# Mutational analysis of a minibinder against an elongation factor P domain protein

The target was an elongation factor P C-terminal domain-containing protein from the Patescibacteria group.

Target sequence: MLKYNDLRKGVIFLLEGEPYEVLEYSITAQGQHRRPVSKTKIRNLKTGAIISRNFKQSEEFDGAEIETKKIKFIFGHRGKYIFSEIDNPSKRFELTSGVLGEKTQYLRPAVELEAISFQEKIINIKLPIKMDFRVVECPPDFKGNTAQAGTKTATIETGAKIEVPMFIKRGNIIRVNTQENTYVERVKSDTLY

Starting binder sequence: GRTYTGEPLVIVRFPSPDPDIHRFVVVYEDDDGDLLDVDVDLYDDGRVDAKTDDGDEVTITPAVLAVLERLAAEGEDSYVPR

Co-folded model of the target and the binder:
Amino acid sequence: MLKYNDLRKGVIFLLEGEPYEVLEYSITAQGQHRRPVSKTKIRNLKTGAIISRNFKQSEEFDGAEIETKKIKFIFGHRGKYIFSEIDNPSKRFELTSGVLGEKTQYLRPAVELEAISFQEKIINIKLPIKMDFRVVECPPDFKGNTAQAGTKTATIETGAKIEVPMFIKRGNIIRVNTQENTYVERVKSDTLY
Amino acid sequence: GRTYTGEPLVIVRFPSPDPDIHRFVVVYEDDDGDLLDVDVDLYDDGRVDAKTDDGDEVTITPAVLAVLERLAAEGEDSYVPR
């Protein structure tokens, strides 16, 4: 049983019989003697639909019974994304861009990730929380300026846009949090280029 | 068809429990724009076993075979043509 305040980012639970993933979570309570409400942004893992829901302290939920399996991403074509089981490459499946949503921005061929199965059917994927990408485009950095407080937009090898510190250069490898869509750190770049 | 003369869209290498076999998925685009997935086993003795999901045998061109051999030798997990 999950309580209203257990629906933290990344938790998968049942809502009206459907498996949902929590994308955003906060608790709102102001003033004395106010009853807290959890405010969430959640994704239906079967459909990709994103909704906002508030939950009262009295509400309880079942965790979704999911199974995960190691997979590789093969290729995306015309809004369809093809994956294969790592242990059985001939067992392939596809998911649509509608189901995957923004997860597609991090898919490069051969990346290892997990399939999410619900009721013996693969319905979605789970990206590694942190992934490393090469920067293929970004503005030049400038030294001797207060620009260290600002950010710039880098394009990573998959085409996704990530806000990065000004010291990041084209060719650097950066670590990205795929749930927050944020820059985490520069990975040691001289070992690859 | 049994022989695909076009360049593949992608090649992905998979781990194999048998160290003498290197496993790949090779994806082609057919004339209709649909994807065709080919499962390939490359043996250390030089044999190649390539087939579609339906089990139809496929002939791998020498150019594609050279890429498979390079991926296996260098331990690279994918190839995307330029």
């Amino acid at each position: 049983m999950l309580k209203y305040n257990d629906l933290r980012k990344g938790v998968i639970f049942l809502l009206e019989g459907e498996p949902y993933e929590v994308l955003e979570y906060s608790i709102t309570a102001q003033g004395q003697h106010r009853r807290p409400v959890s405010k969430t942004k959640i994704r239906n893992l079967k459909t990709g639909a994103i909704i906002s829901r508030n939950f009262k302290q009295s509400e309880e939920f079942d965790g979704a019974e999911i199974e995960t399996k190691k997979i590789k991403f093969i290729f995306g074509h015309r809004g369809k994304y093809i994956f294969s089981e790592i242990d059985n490459p001939s067992k392939r499946f596809e998911l649509t861009s509608g189901v995957l949503g923004e997860k597609t921005q991090y898919l490069r061929p051969a990346v290892e990730l997990e399939a999410i199965s619900f009721q013996e059917k693969i319905i979605n994927i789970k990206l590694p929380i942190k992934m490393d990408f090469r920067v293929v485009e970004c503005p030049p950095d400038f030294k001797g300026n207060t620009a260290q407080a600002g950010t710039k937009t880098a394009t990573i090898e998959t085409g996704a846009k990530i806000e990065v510190p000004m010291f990041i250069k084209r060719g650097n490898i950066i670590r990205v949090n795929t749930q927050e869509n944020t820059y985490v750190e520069r990975v040691k770049s001289d070992t690859l280029y | 068809g049994r022989t695909y003369t076009g360049e593949p869209l992608v090649i992905v290498r998979f781990p194999s429990p048998d160290p003498d076999i290197h496993r790949f998925v090779v994806v082609y685009e057919d004339d209709d724009g649909d994807l065709l997935d080919v499962d390939v086993d490359l043996y250390d003795d030089g044999r190649v076993d390539a087939k579609t999901d339906d089990g139809d045998e496929v002939t791998i061109t020498p150019a594609v075979l050279a890429v498979l051999e390079r991926l296996a030798a260098e331990g690279e997990d994918s190839y995307v043509p330029r």

Every structure and effect described here was computed rather than measured.

1. The T5D/S78A mutant was assessed for target binding and was predicted to bind more strongly than the starting design, becoming the incumbent. Binder loop position 5 made no stable target contact before or after, and A78, also in a loop, lay against target P109 as serine had. A methyl group may suit the nonpolar proline ring better, but neither mutation was tested alone.

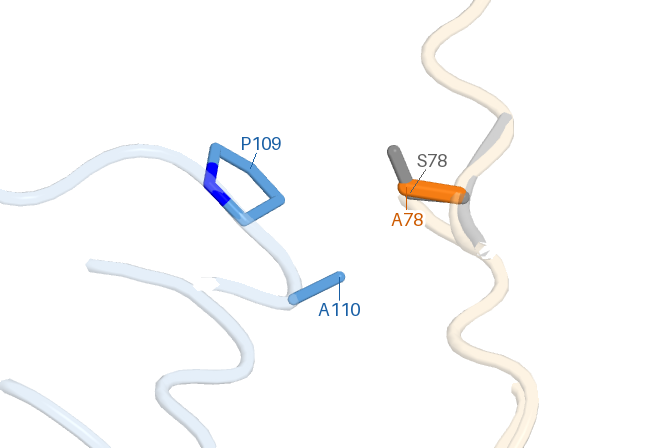
S78A near target P109 and A110, with the old side chain in gray, the new one in orange and target residues in blue. Throughout, dashed lines are the polar contacts of just the one model drawn; only those that persist from model to model count as bonds in the text.

2. The effect of T61I and L71M on predicted binding was favorable, and both were carried forward. Neither position, one in a loop and the other in helix 1, engaged the target steadily with either side chain. The contacts did not explain the gain.

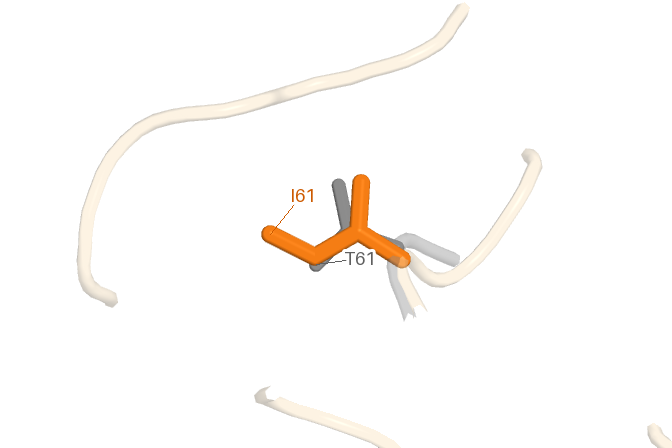
T61I, with no target residue near enough to be shown.

3. With F14N and D37S, the binder appeared to bind less tightly in the prediction, and the incumbent was kept. F14, on strand 1, had nestled among target K72, I74, S84, I86 and P89; the smaller, polar asparagine reached only P89. On strand 3, S37 still touched target R92 but lacked the aspartate's salt bridge. Either loss could have contributed.

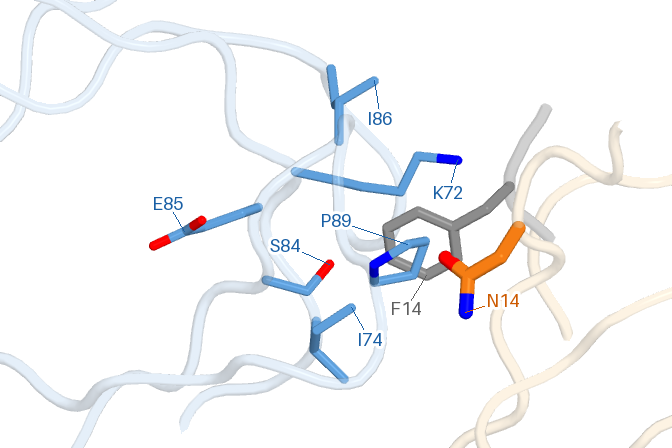
F14N among target K72, I74, S84, I86 and P89.

4. The L9F/F14I mutant was predicted to bind far less strongly than the incumbent and was discarded. L9, on strand 1, had rested on target F75, whereas the bulkier phenylalanine only grazed F75, G76 and H77. I14 retained only target P89, suggesting that a short, branched side chain could not span the ring's site. The two effects were not separated.

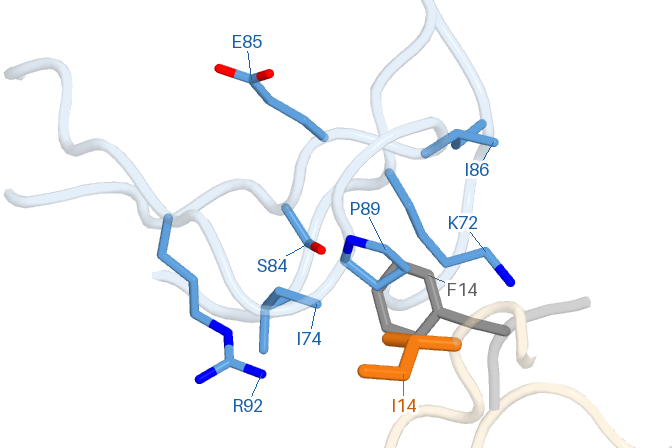
F14I with target K72, I74, S84, I86 and P89.

5. The effect of V10L and T59E on computed binding was severely detrimental, and neither was retained. V10, on strand 1, had contacted target F75 and P109, while loop residue T59 had no steady partner on the target. The mutant could not be placed reliably, so crowding by the longer leucine remained only a conjecture.

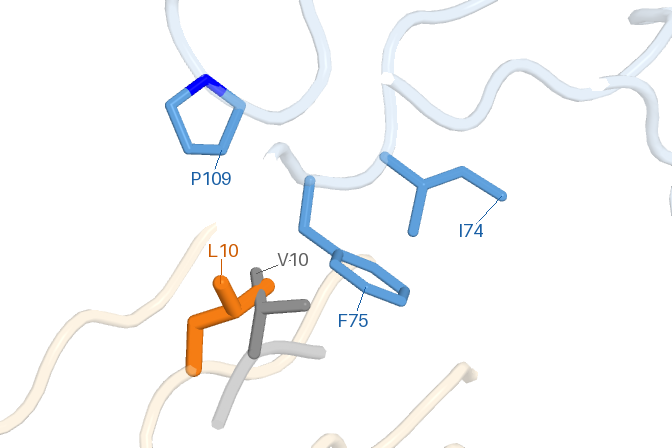
V10L beside target I74, F75 and P109.

6. With E29V, the modelled binder appeared to bind far less tightly, and the incumbent stood. E29, on strand 2, had only brushed target H77 and R78. Valine made no lasting contact, and the backbone hydrogen bond from binder G33 to target H77 disappeared. The glutamate may have steadied this edge of the interface, perhaps through attraction to the arginine.

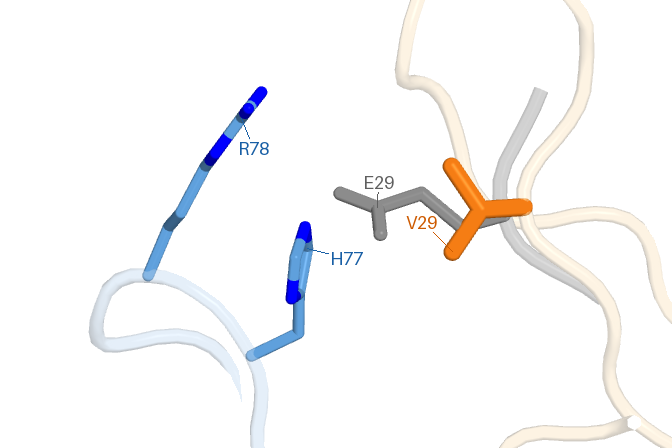
E29V near target H77 and R78.

7. When assessed, the D37L mutant was predicted to bind far more strongly than the incumbent, which it replaced. On strand 3, leucine gave up the salt bridge to target R92 but still lay against that residue and also reached target I82. Nonpolar packing was probably worth more here than the charge pair, particularly as binder D39 and D53 still formed salt bridges with R92.

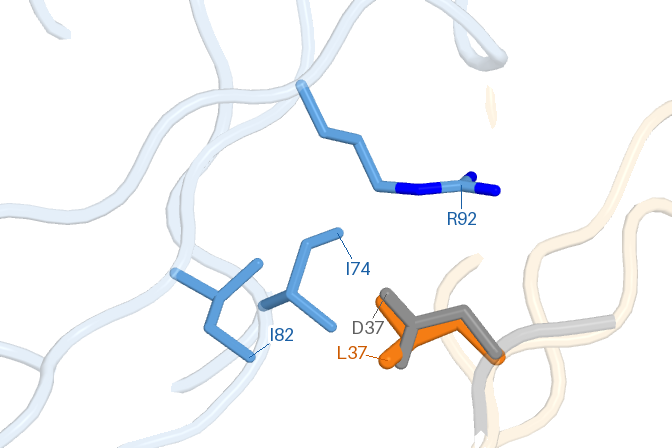
D37L with target I74, I82 and R92.

8. The effect of L35F and D39Q, both on strand 3, on predicted binding was detrimental, and both were dropped. Position 35 kept target H77 but exchanged F75 for I82. D39 had contacted target S90 and paired with R92, whereas neutral glutamine merely skimmed P89 and S90. Binder F14 also lost target I86. The missing salt bridge was a plausible cause, though not an isolated one.

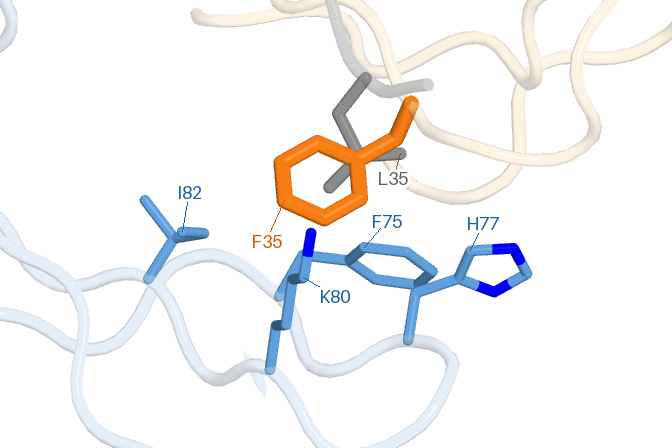
L35F among target F75, H77, K80 and I82.

9. With F14L and V25F, the binder appeared far less tightly bound in the prediction, leaving the incumbent in place. L14 made only glancing contact with target K72 and P89. On strand 2, F25 kept target I74 and added R92, but the salt bridge from binder D77 to target K72 was lost. A ring at position 25 apparently could not replace the one at 14.

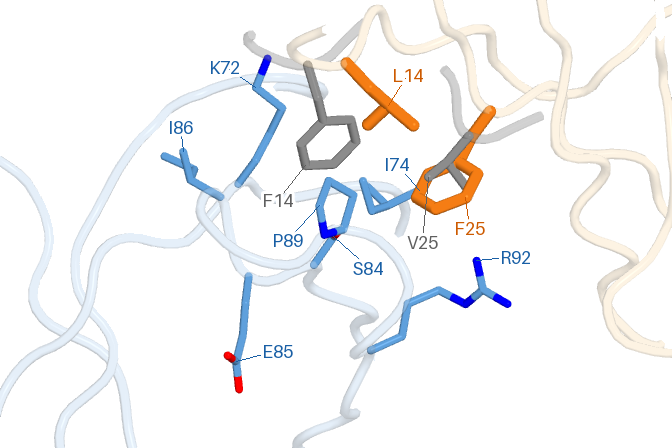
F14L and V25F with target K72, I74, I86, P89 and R92.

10. The L35Y mutant was predicted to bind about as strongly as the incumbent and was not adopted. Tyrosine preserved the contacts with target F75 and H77 and added I82, while binder L37 lost I82. The larger side chain seemed to redistribute packing without a net benefit.

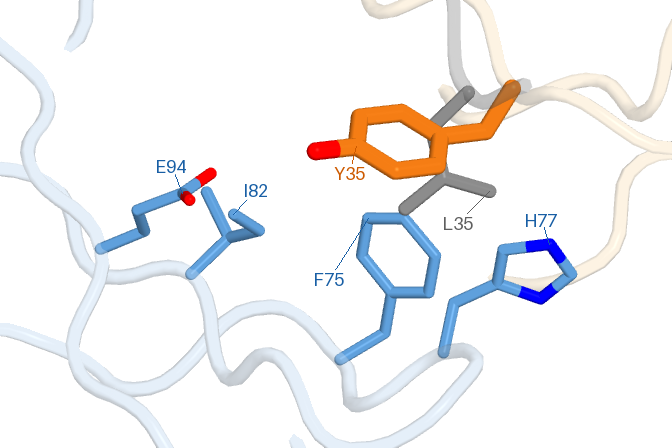
L35Y beside target F75, H77, I82 and E94.

11. The effect of F14M and D39N on modelled binding was detrimental, so the incumbent remained. Flexible methionine held target K72, I74 and P89 but missed S84 and I86. N39 formed a hydrogen bond to target R92 in place of the salt bridge. Each thus reproduced only part of the original interaction, and either could have been responsible.

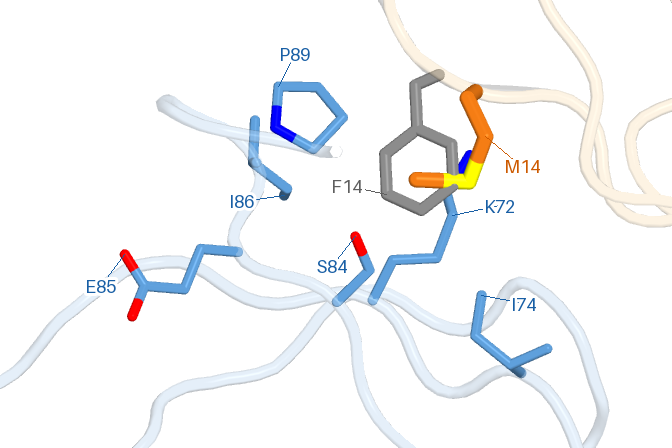
F14M among target K72, I74, S84, I86 and P89.

12. With R13E and D39T, the binder was expected to bind less tightly, and neither mutation was kept. Position 13, on strand 1, maintained its backbone hydrogen bond to target K72 despite the charge reversal, although binder D77 lost its salt bridge to that lysine. T39 offered target R92 only a hydrogen bond. The loss of these charge pairs may have accounted for the decline.

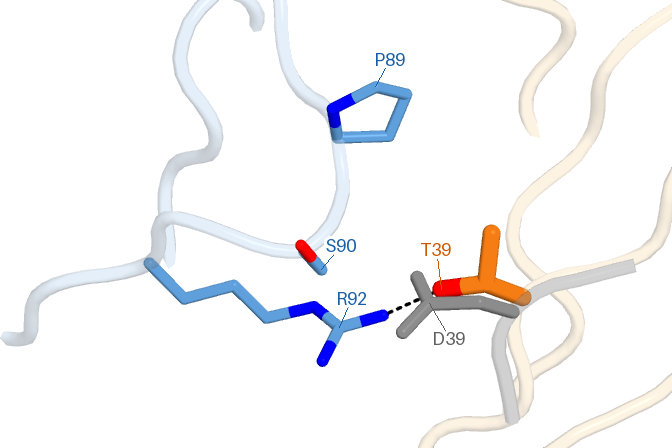
D39T near target P89, S90 and R92.

13. The D32Q/G33D mutant was computed to bind about as strongly as the incumbent, which was retained. Loop position 32 stayed at the fringe of target R78. On strand 3, D33 preserved the backbone hydrogen bonds to target H77 and R78 and added a salt bridge to R78. That bridge may have been offset by removal of the neighboring charge at 32.

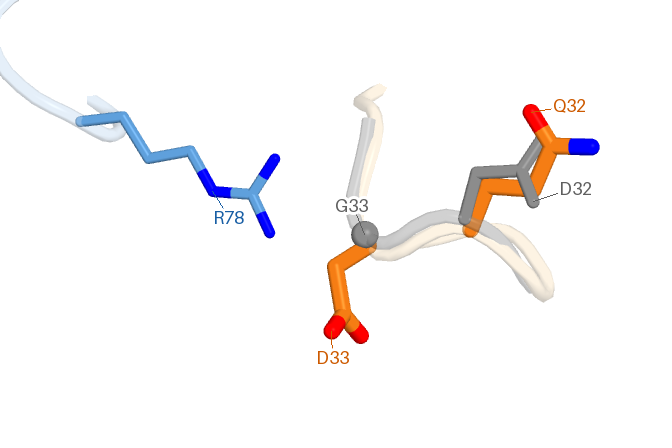
G33D and D32Q beside target R78.

14. The effect of F14W and D77N on predicted binding was strongly detrimental, and both were rejected. Tryptophan contacted target K72, I74 and P89 and hydrogen-bonded to the I86 backbone, but no longer packed against S84 or I86. Binder P15, V25 and D39 also lost packing contacts, possibly displaced by the larger ring. Loop residue N77 lacked the salt bridge to target K72, so the cause remained ambiguous.

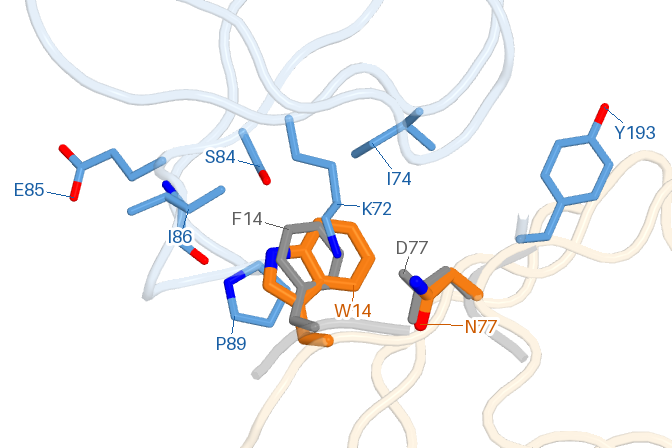
F14W and D77N with target K72, I74, S84, I86 and P89.

15. With F14H, the modelled binder appeared to bind less tightly, and the incumbent was unchanged. Histidine retained only target P89; binder D39 also lost target S90, and binder D77 its bridge to target K72. This single mutation isolated the importance of F14 and suggested that a smaller, more polar ring suited the site poorly.

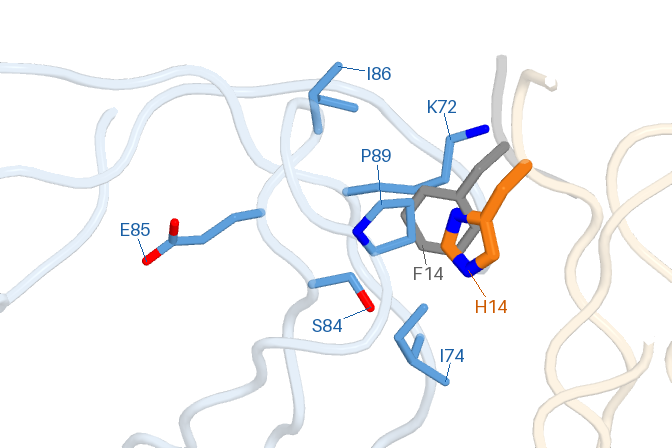
F14H among target K72, I74, S84, I86 and P89.

The best design was mutant 7, carrying T5D, D37L, T61I, L71M and S78A. It was predicted to bind far more strongly than the starting design, with a confidently modelled interface.

Final binder sequence: GRTYDGEPLVIVRFPSPDPDIHRFVVVYEDDDGDLLLVDVDLYDDGRVDAKTDDGDEVTIIPAVLAVLERMAAEGEDAYVPR

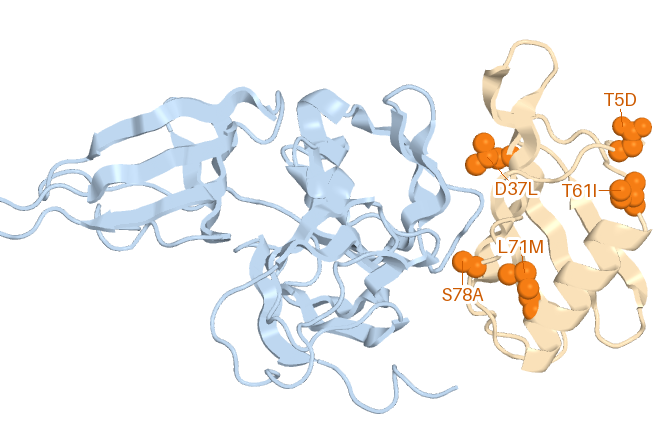
The final complex, with the target in pale blue, the binder in pale orange and side chains that differ from the start as orange spheres.

Overall, the predictions favored a nonpolar binder sheet covering target I74, F75 and I82. Phenylalanine was preferred at binder position 14: every replacement lost packing against target S84 and I86, although only histidine was tested alone. Leucine was much better than aspartate at 37, while position 35 accepted leucine or tyrosine. Binder L9, V10, V12 and V25 completed this surface, and the backbone at 13 and 33 hydrogen-bonded to the target with either side chain tried.

Around that core, the predictions favored keeping acidic binder residues near the target's basic ones: E29 near R78, D39 at R92 and D77 at K72, with direct evidence only for E29. The changes to avoid were replacing F14 or placing valine at 29 and, less certainly because they came in double mutants, neutralizing D39 or D77 or enlarging positions 9, 10 or 25.